A minibinder against 6-carboxy-5,6,7,8-tetrahydropterin synthase

The surface that this binder covers on 6-carboxy-5,6,7,8-tetrahydropterin synthase from Streptosporangiaceae includes a helix face of histidines and alanines, neighbouring strands that contribute a tryptophan and a leucine, and loops bearing charged side chains. The binder is a helical protein of 80 residues.

Target sequence: MPVRGERTTRVFTTVFTRQFCASHQVPYLPGELAQLHGHTWRVSLTVAGPSLDAHGLLVDEAAFAASMGGFISTRLDHSTMVGAGDPFTPILDAHGKKLFVFGSDYDGAAWPTSQALALMLAHHGHGWLAAASDRKDVLLASVTVHTTEDVTATWHNPTLLPALTFTR

Starting binder sequence: MSEREEVVEEVVDLILDGEFDEAIDVAEDAVEEAETDDDEEFYEIVLQQVAVGESLGPNSAAIRQETADFIRDYLEEAEA

Here is the predicted structure of the unmutated complex.
Amino acid sequence: MPVRGERTTRVFTTVFTRQFCASHQVPYLPGELAQLHGHTWRVSLTVAGPSLDAHGLLVDEAAFAASMGGFISTRLDHSTMVGAGDPFTPILDAHGKKLFVFGSDYDGAAWPTSQALALMLAHHGHGWLAAASDRKDVLLASVTVHTTEDVTATWHNPTLLPALTFTR
Amino acid sequence: MSEREEVVEEVVDLILDGEFDEAIDVAEDAVEEAETDDDEEFYEIVLQQVAVGESLGPNSAAIRQETADFIRDYLEEAEA
């Protein structure tokens, strides 16, 4: 039986990496995650495709990097990431802090976990590719978020995973 | 209305209602039932977009609309 992905094997990847500094809290989690604290966040967006364009590239690297870097520098760097339902959010806002509010500024997740950050960046990168690239066979394959605690969180594009891609 | 248009409108209506599970089923069936390699490729891309939209935020009105718009635009491109 032919494998569904055989015609569009993605043998190339390009990884875009950025760092930024931000604090966050997820007050319902146990231990240190409940405290308002900061990380140097390292994020990686992986683009995958089956072939190279006339310039030998998968994607316009400078344009993708400028979109990712511009978003991160403007909205996330030196910010505090909080949930819309966090009782601290209106206090921080009243004191003029730079906030990024999950459940408001990004409505795909309600709280700023590492997994939610990966999801939000996946939305950004996927949206850029959809708008700026005319190559339907070049996809955002994954987004990985690293913290200083040697823990990573990864969003994987479900169309590039085995049979578990459509688990509901 | 063409067969592609019928499938796309059904998928889009389901996405905008937040019914990504059913939209995936419709797109998967269209891939399986495709009679040509060109139709199979078209429906595979539709399925990819529905699956990604579900993963990014099935309860987000913005993501529902973005997913639907992509699929409608892709149909228009493919038929031009």
């Amino acid at each position: 039986m032919p494998v569904r992905g055989e015609r569009t094997t993605r043998v190339f990847t390009t990884v875009f990496t950025r760092q930024f500094c931000a604090s966050h809290q997820v007050p319902y989690l146990p231990g240190e995650l409940a405290q308002l604290h900061g990380h140097t966040w390292r994020v990686s967006l992986t683009v995958a495709g089956p072939s190279l364009d006339a310039h030998g590239l998968l994607v316009d690297e400078a344009a993708f990097a400028a979109s990712m870097g511009g978003f991160i520098s403007t909205r996330l760097d030196h910010s505090t990431m909080v949930g819309a339902g966090d009782p601290f959010t209106p206090i921080l806002d009243a004191h003029g802090k730079k906030l990024f509010v999950f459940g408001s500024d990004y409505d795909g997740a309600a709280w700023p976990t590492s997994q939610a950050l990966a999801l939000m960046l996946a939305h950004h990168g996927h949206g850029w590719l959809a708008a700026a690239s005319d190559r339907k066979d070049v996809l955002l394959a994954s987004v990985t978020v690293h913290t200083t605690e040697d823990v990573t969180a990864t969003w994987h594009n479900p169309t590039l995973l085995p049979a578990l891609t459509f688990t509901r | 209305m063409s067969e592609r248009e019928e499938v796309v409108e059904e998928v889009v209506d389901l996405i905008l209602d937040g019914e990504f599970d059913e939209a995936i089923d419709v797109a998967e069936d269209a891939v399986e039932e495709a009679e040509t390699d060109d139709d199979e490729e078209f429906y595979e891309i539709v399925l990819q977009q529905v699956a990604v939209g579900e993963s990014l935020g099935p309860n987000s009105a913005a993501i529902r609309q973005e997913t639907a718009d992509f699929i409608r635009d892709y149909l228009e491109e493919a038929e031009a």

At the start, the binder's third helix lies against target residues H126, W155 and P158, its fourth helix meets H123, A130 and K136, and the loop between them reaches D107. All structures and binding outcomes here are computed predictions, and none comes from an experiment. Each mutant carries swaps in the binder and is compared with the current lead from which it is made, initially the starting design.

The first mutant combines I24L and E54P. I24, in the second helix, rests against the target's R168, which E54 grazes from the third helix. The pair is predicted to diminish binding greatly, and no reliable bound arrangement emerges. Proline lacks the backbone amide hydrogen and may distort the helix here, although its effect cannot be separated from that of the leucine.

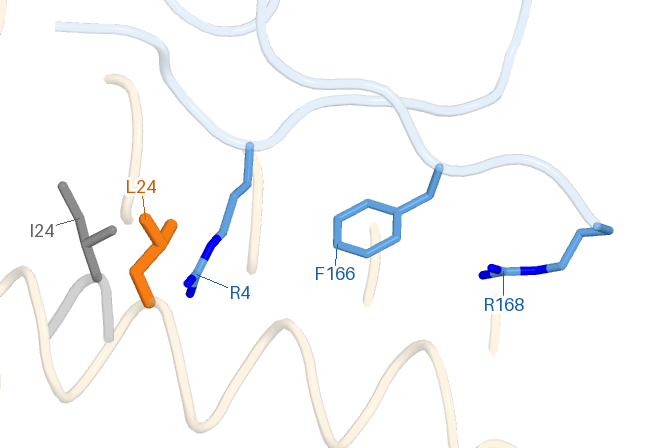
The I24L swap near target residues R4, F166 and R168, with the old side chain gray, the new one orange and the target's residues blue. The close-ups each come from a single predicted structure, whose polar contacts are dashed; a bond that most other predictions lack is treated as absent in the text.

E40D and E41D shorten neighbouring glutamates in the third helix, both salt-bridged to the target's R7. Predicted binding is essentially unchanged, and the starting design is kept. Neither aspartate holds a steady contact, and the binder's E44 loses its bridge to target R4. These ion pairs probably contribute little, as is common where water competes for the charges.

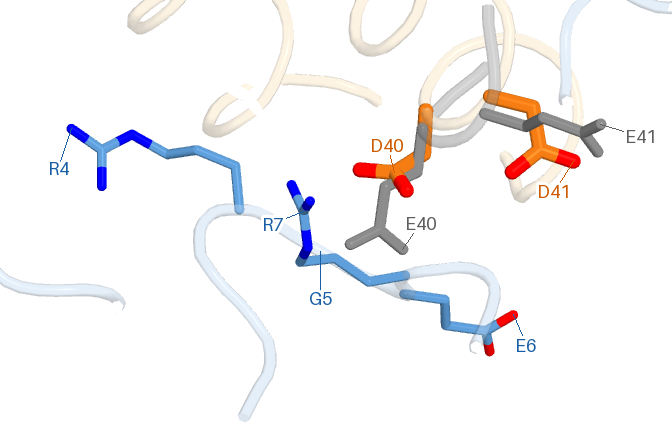
E40D and E41D beside target residues R4 through R7.

A51L and L56F enlarge side chains on the third helix. A51 only brushes the target's P158 and T159, while L56 sits among A122, H123, H126 and W155 and makes a backbone hydrogen bond to Y106. This mutant is predicted to boost binding and becomes the current lead. L51 now presses against P158 and F56 keeps the leucine's partners, though the binder's D21 loses its salt bridge to target R168. Fuller burial of nonpolar surface is a plausible reason, with the credit undivided between the swaps.

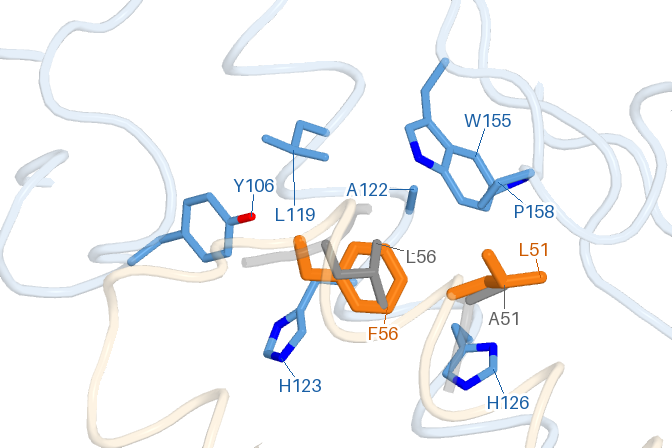
L56F and A51L with target residues including H123, H126, W155 and P158.

V52P replaces a third-helix valine lying against the target's H126 and P158, and F70R replaces a fourth-helix ring resting on A130. Together they are predicted to boost binding, so both pass into the current lead. P52 stays against H126, while R70 merely skims the target's helix. The binder's Q48 gains hydrogen bonds to target R10 and the K136 backbone, and L51 reaches target T159. A small reseating of the third helix could explain the gain, but neither swap is tested alone.

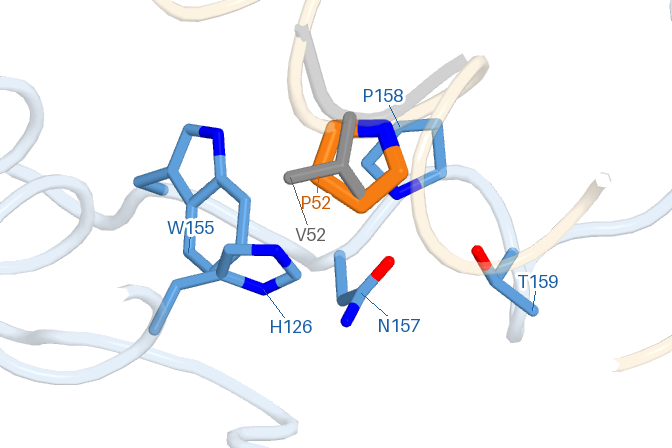
V52P among target residues H126, W155, N157, P158 and T159.

In the next mutant, L51F alters the leucine covering the target's P158 and T159, and Y74F removes the hydroxyl from a fourth-helix tyrosine lying along K136. The prediction is sharply diminished binding. F51 touches T159 but not P158, F74 remains against K136, and the binder's Q48 loses its bond to the K136 backbone. A rigid ring may fit position 51 less well than leucine, or the missing hydroxyl may matter.

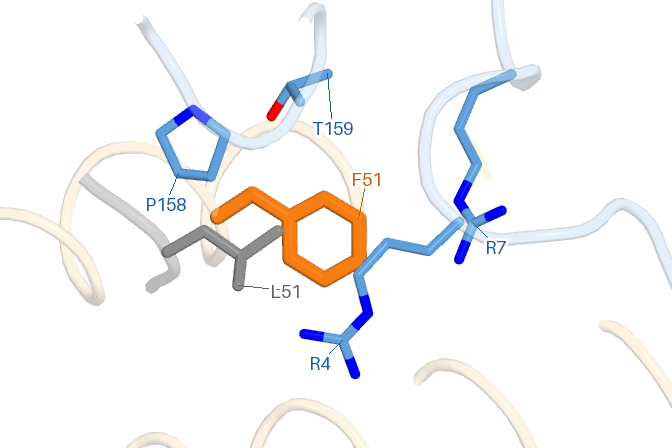
L51F with target residues R4, R7, P158 and T159.

S60N changes the loop serine that hydrogen-bonds to the target's D107, and R70V changes the arginine that skims H126, G127 and A130. These swaps are predicted to diminish binding by a wide margin. Yet N60 keeps the hydrogen bond and lies against D107, and V70 settles on A130. The contacts do not explain the loss, a reminder that closer contact need not be favorable.

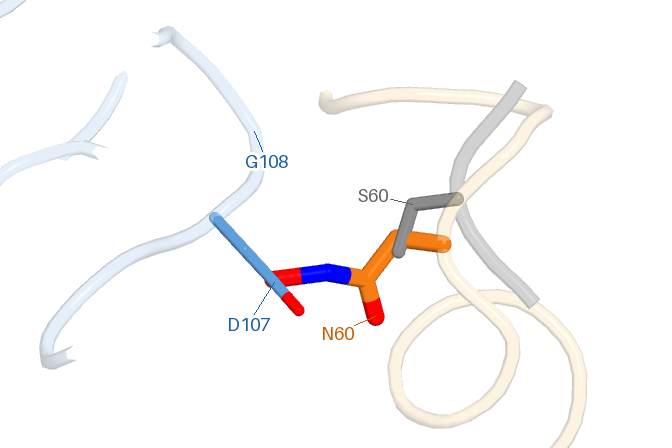
S60N beside target residues D107 and G108.

S55R and I63K introduce positive charges. S55, in the third helix, hydrogen-bonds to the target's W155, and I63, in the fourth, lightly touches Y106, D107, G108 and H123. Predicted binding is greatly diminished, and the binder cannot be placed with confidence. Arginine may be too long for the serine's space, and lysine may be costly to shield from water.

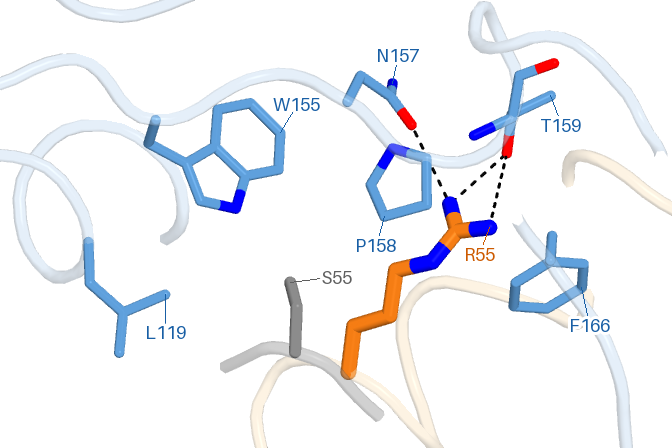
S55R with target residues including L119, W155, N157 and P158.

I45A trims a third-helix side chain that leans on the target's K136, while F56Y adds a hydroxyl to the ring surrounded by L119, A122, H123, H126 and W155. The combination is predicted to diminish binding severely, leaving no dependable model of the complex. An enclosed hydroxyl without a partner would be expensive, though lost packing at position 45 could also contribute.

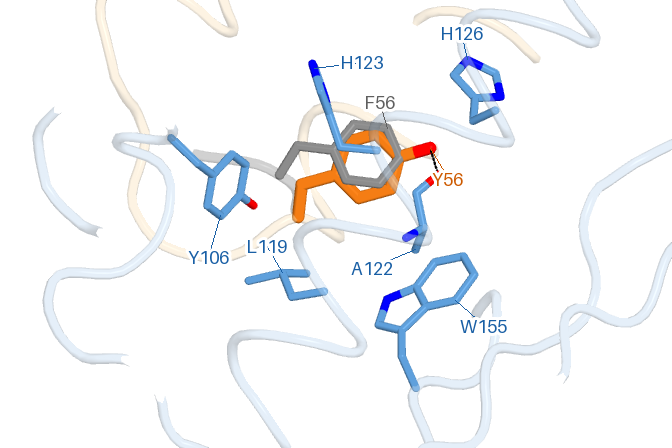
F56Y among target residues Y106, L119, A122, H123, H126 and W155.

I63A and R70H change lightly engaged residues, one near the target's Y106 loop and H123, the other near A130. The mutant is predicted to diminish binding. H70 rests on A130 and A63 just reaches H123. The binder's P52 and S55 gain packing against target W155, but F56 loses its backbone hydrogen bond to Y106. The isoleucine's bulk may help keep that part of the interface aligned.

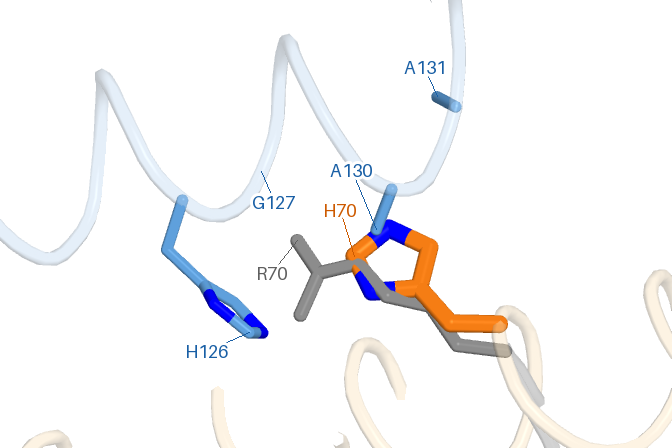
R70H facing target residues H126, G127, A130 and A131.

P52W puts a large ring in place of the proline on the target's H126, and I63K again substitutes lysine near the Y106 loop. Binding is predicted to diminish steeply, and the binder's position becomes uncertain. Tryptophan may crowd the site, but both mutants containing K63 lack a reliable placement, so the lysine is also suspect.

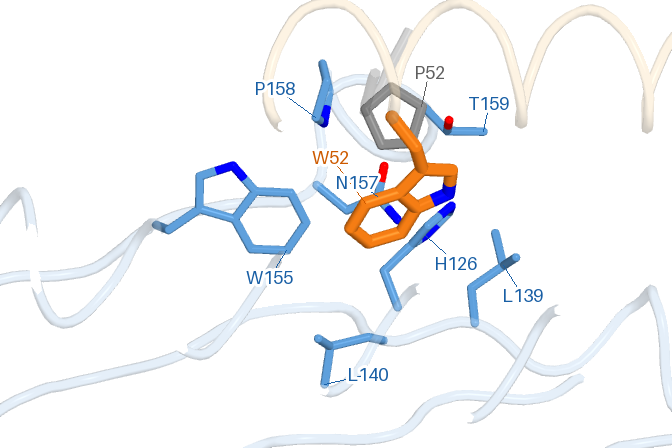
P52W laid onto the earlier design's pose, with target residues including H126, L139, W155 and N157.

L51M offers a more flexible side chain to the target's P158 and T159, and R70A removes the arginine that grazes H126, G127 and A130. Diminished binding is the predicted result. M51 retains the leucine's partners, whereas A70 makes no lasting contact. Methionine may cost more to immobilize, or the arginine may contribute more than its light touch suggests.

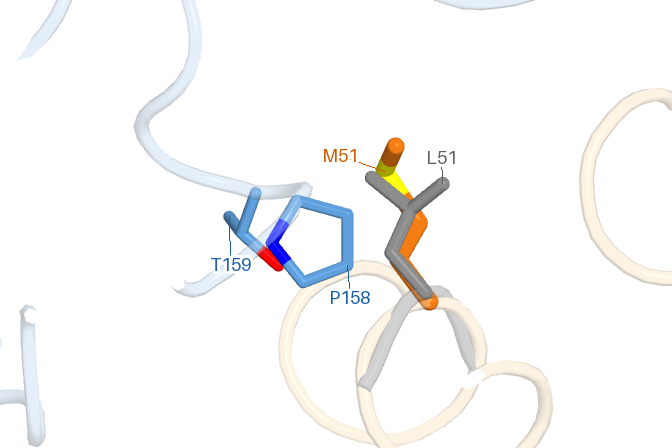
L51M beside target residues P158 and T159.

F56L restores leucine to the site between the target's H123 and W155, and E66R reverses the charge of a fourth-helix glutamate that lies against H123 and hydrogen-bonds to it. The swaps are predicted to diminish binding drastically, with no trustworthy bound structure. Since the starting design docks with leucine at 56, the arginine may well add to the damage, as it cannot accept a hydrogen bond the way glutamate can.

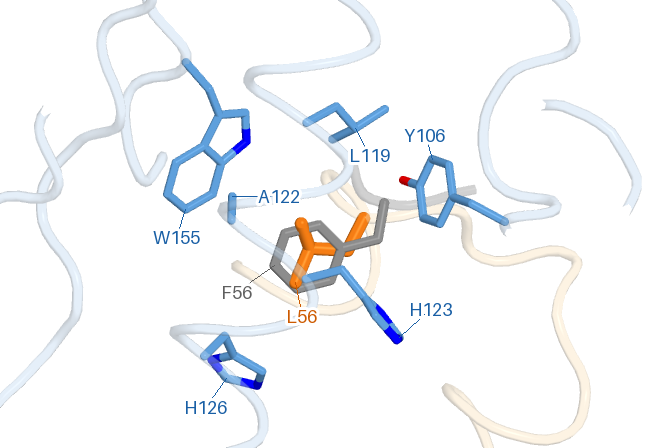
F56L among target residues Y106, L119, A122, H123, H126 and W155.

P52S replaces the proline against the target's H126, and Y74E replaces the tyrosine along K136. This pairing is predicted to diminish binding strongly. E74 keeps the packing and adds a salt bridge to K136, but S52 makes only glancing contacts, and the binder's Q48 loses its hydrogen bonds to target R10 and the K136 backbone. The new ion pair apparently cannot make up for weaker seating of the third helix.

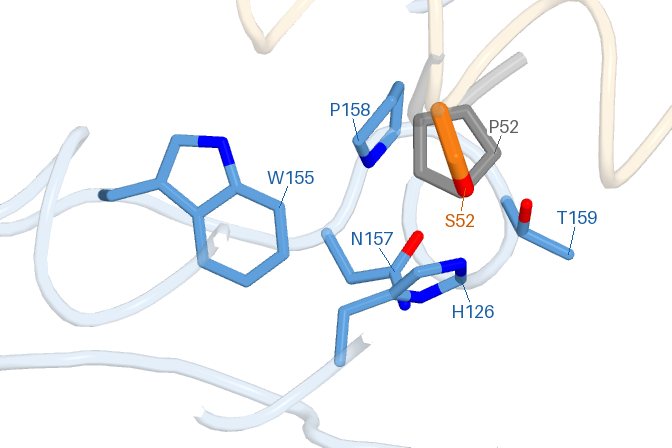
P52S with target residues H126, W155, N157, P158 and T159.

E54Q removes a negative charge from the third helix, and A62K adds a positive one to the fourth. Neither old residue touches the target steadily. The mutant is predicted to boost binding and takes over as the current lead. Q54 still has no steady partner, K62 only brushes the target's D105 and D107, and the binder's E66 loses its packing against H123 while keeping the hydrogen bond. Direct contacts explain little here, but a less negative binder may sit more comfortably beside this acidic loop.

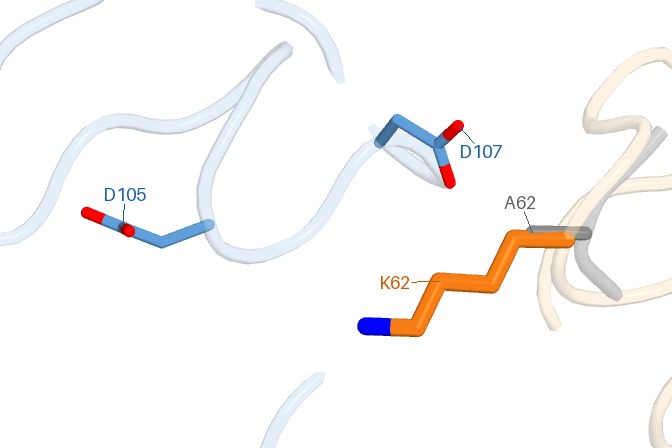
A62K near target residues D105 and D107.

G57A and S60E both alter the binder's loop, where G57 grazes the target's G108 and S60 nestles against D107 and hydrogen-bonds to it. They are predicted to diminish binding greatly, and no convincing complex results. Glutamate would probably repel D107, while alanine may resist a backbone turn that glycine allows.

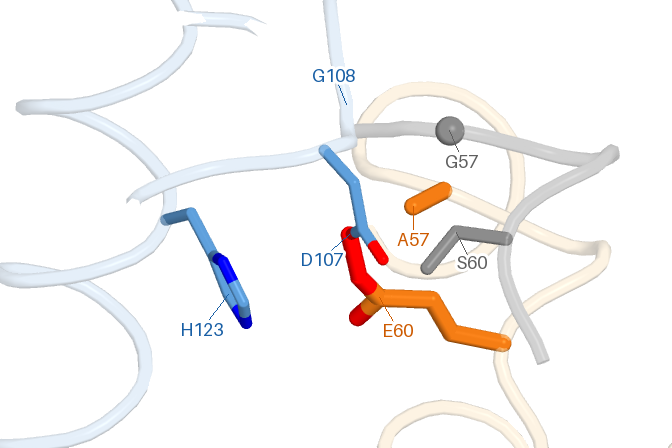
S60E and G57A with target residues D107, G108 and H123.

F56L and I63V shrink the ring among the target's A122, H123, H126 and W155 and the isoleucine that now rests on Y106. Predicted binding diminishes sharply. L56 keeps the ring's partners, and V63 lies against H123 instead of Y106. Along the third helix, Q48 loses contact with target L139, Q49 its hydrogen bond to H126, and L51 its packing on P158. Smaller side chains may let the binder shift, disturbing contacts some distance away.

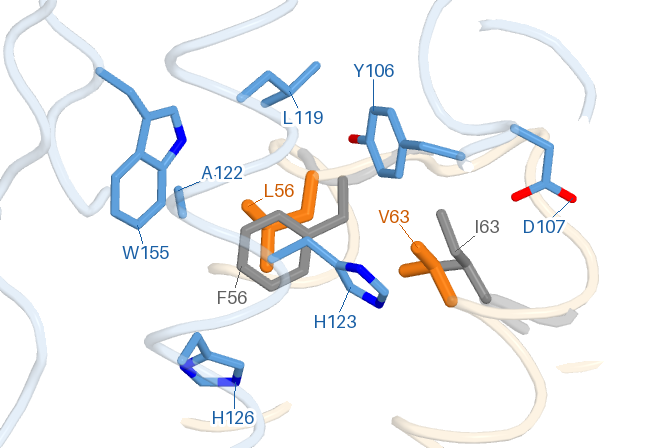
F56L and I63V with target residues including Y106, H123, H126 and W155.

I45Y and P52M place larger side chains where isoleucine meets the target's K136 and proline meets H126. The predicted effect is to diminish binding. Both contacts survive and M52 also reaches target N157, but the binder's Q48 again loses its bonds to R10 and the K136 backbone. The same loss accompanies serine at 52, suggesting that proline helps position this stretch of helix.

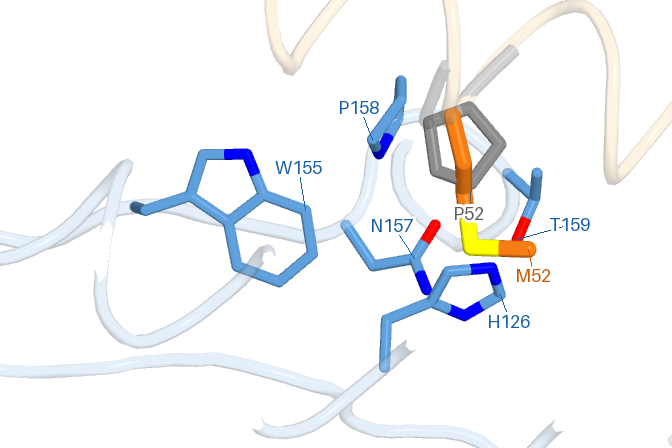
P52M among target residues H126, W155, N157, P158 and T159.

P52I and F56L change residues a helical turn apart that share the target's H126, with F56 also touching A122, H123 and W155. This mutant is predicted to diminish binding. I52 extends to target N157 and T159 and L56 keeps the ring's partners, but the binder's Q49 loses its bond to H126 and L51 leaves P158. Those losses also occur when F56L accompanies I63V, which points to the smaller residue at 56. Q48 keeps its hydrogen bonds, so they do not strictly require proline.

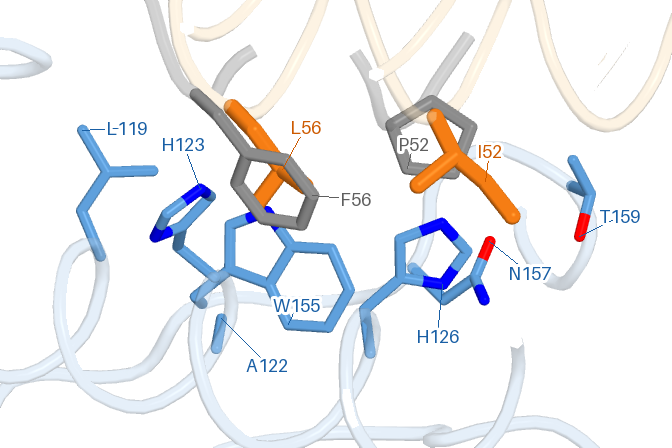
F56L and P52I with target residues including H123, H126, W155, N157 and T159.

The best design overall carries A51L, L56F, V52P, F70R, E54Q and A62K. Together these swaps are predicted to boost binding greatly over the start, and the interface is modelled with confidence.

Final binder sequence: MSEREEVVEEVVDLILDGEFDEAIDVAEDAVEEAETDDDEEFYEIVLQQVLPGQSFGPNSAKIRQETADRIRDYLEEAEA

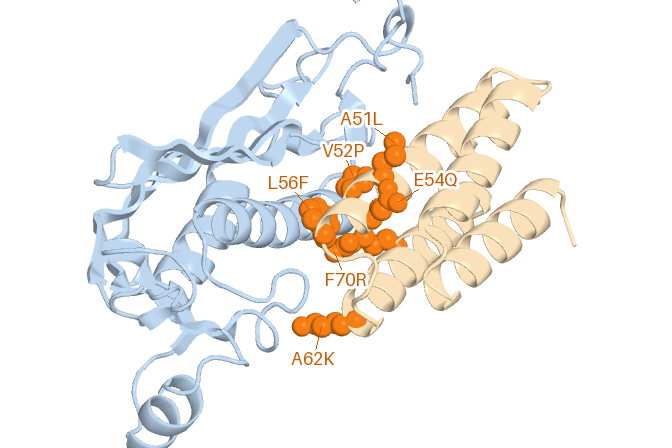
The final complex, with the target pale blue, the binder pale orange and the side chains that differ from the start as orange spheres.

The predictions favor a binder whose third helix presents closely fitted nonpolar side chains: phenylalanine at 56 among the target's A122, H123, H126 and W155, proline at 52 against H126, and leucine at 51 over P158 and T159. Hydrogen bonds surround them, from binder Q48 to target R10 and the K136 backbone, Q49 to H126, S55 to W155, S60 to D107 and E66 to H123. The binder's I63 supports target Y106, and its I45, Y74 and E77 engage target K136. Less negative charge at 54 and 62, taken together, is favored, while the salt bridges to target R4 and R7 appear dispensable.

Because the swaps come in pairs, the cautions are inferences. The predictions argue against shrinking or hydroxylating the binder's F56, replacing P52 or L51, putting proline at 54, placing long positive side chains at 55, 63 or 66, and bringing an acid up to the target's D107. They tend to favor preserving the fit of the third helix over adding an isolated contact.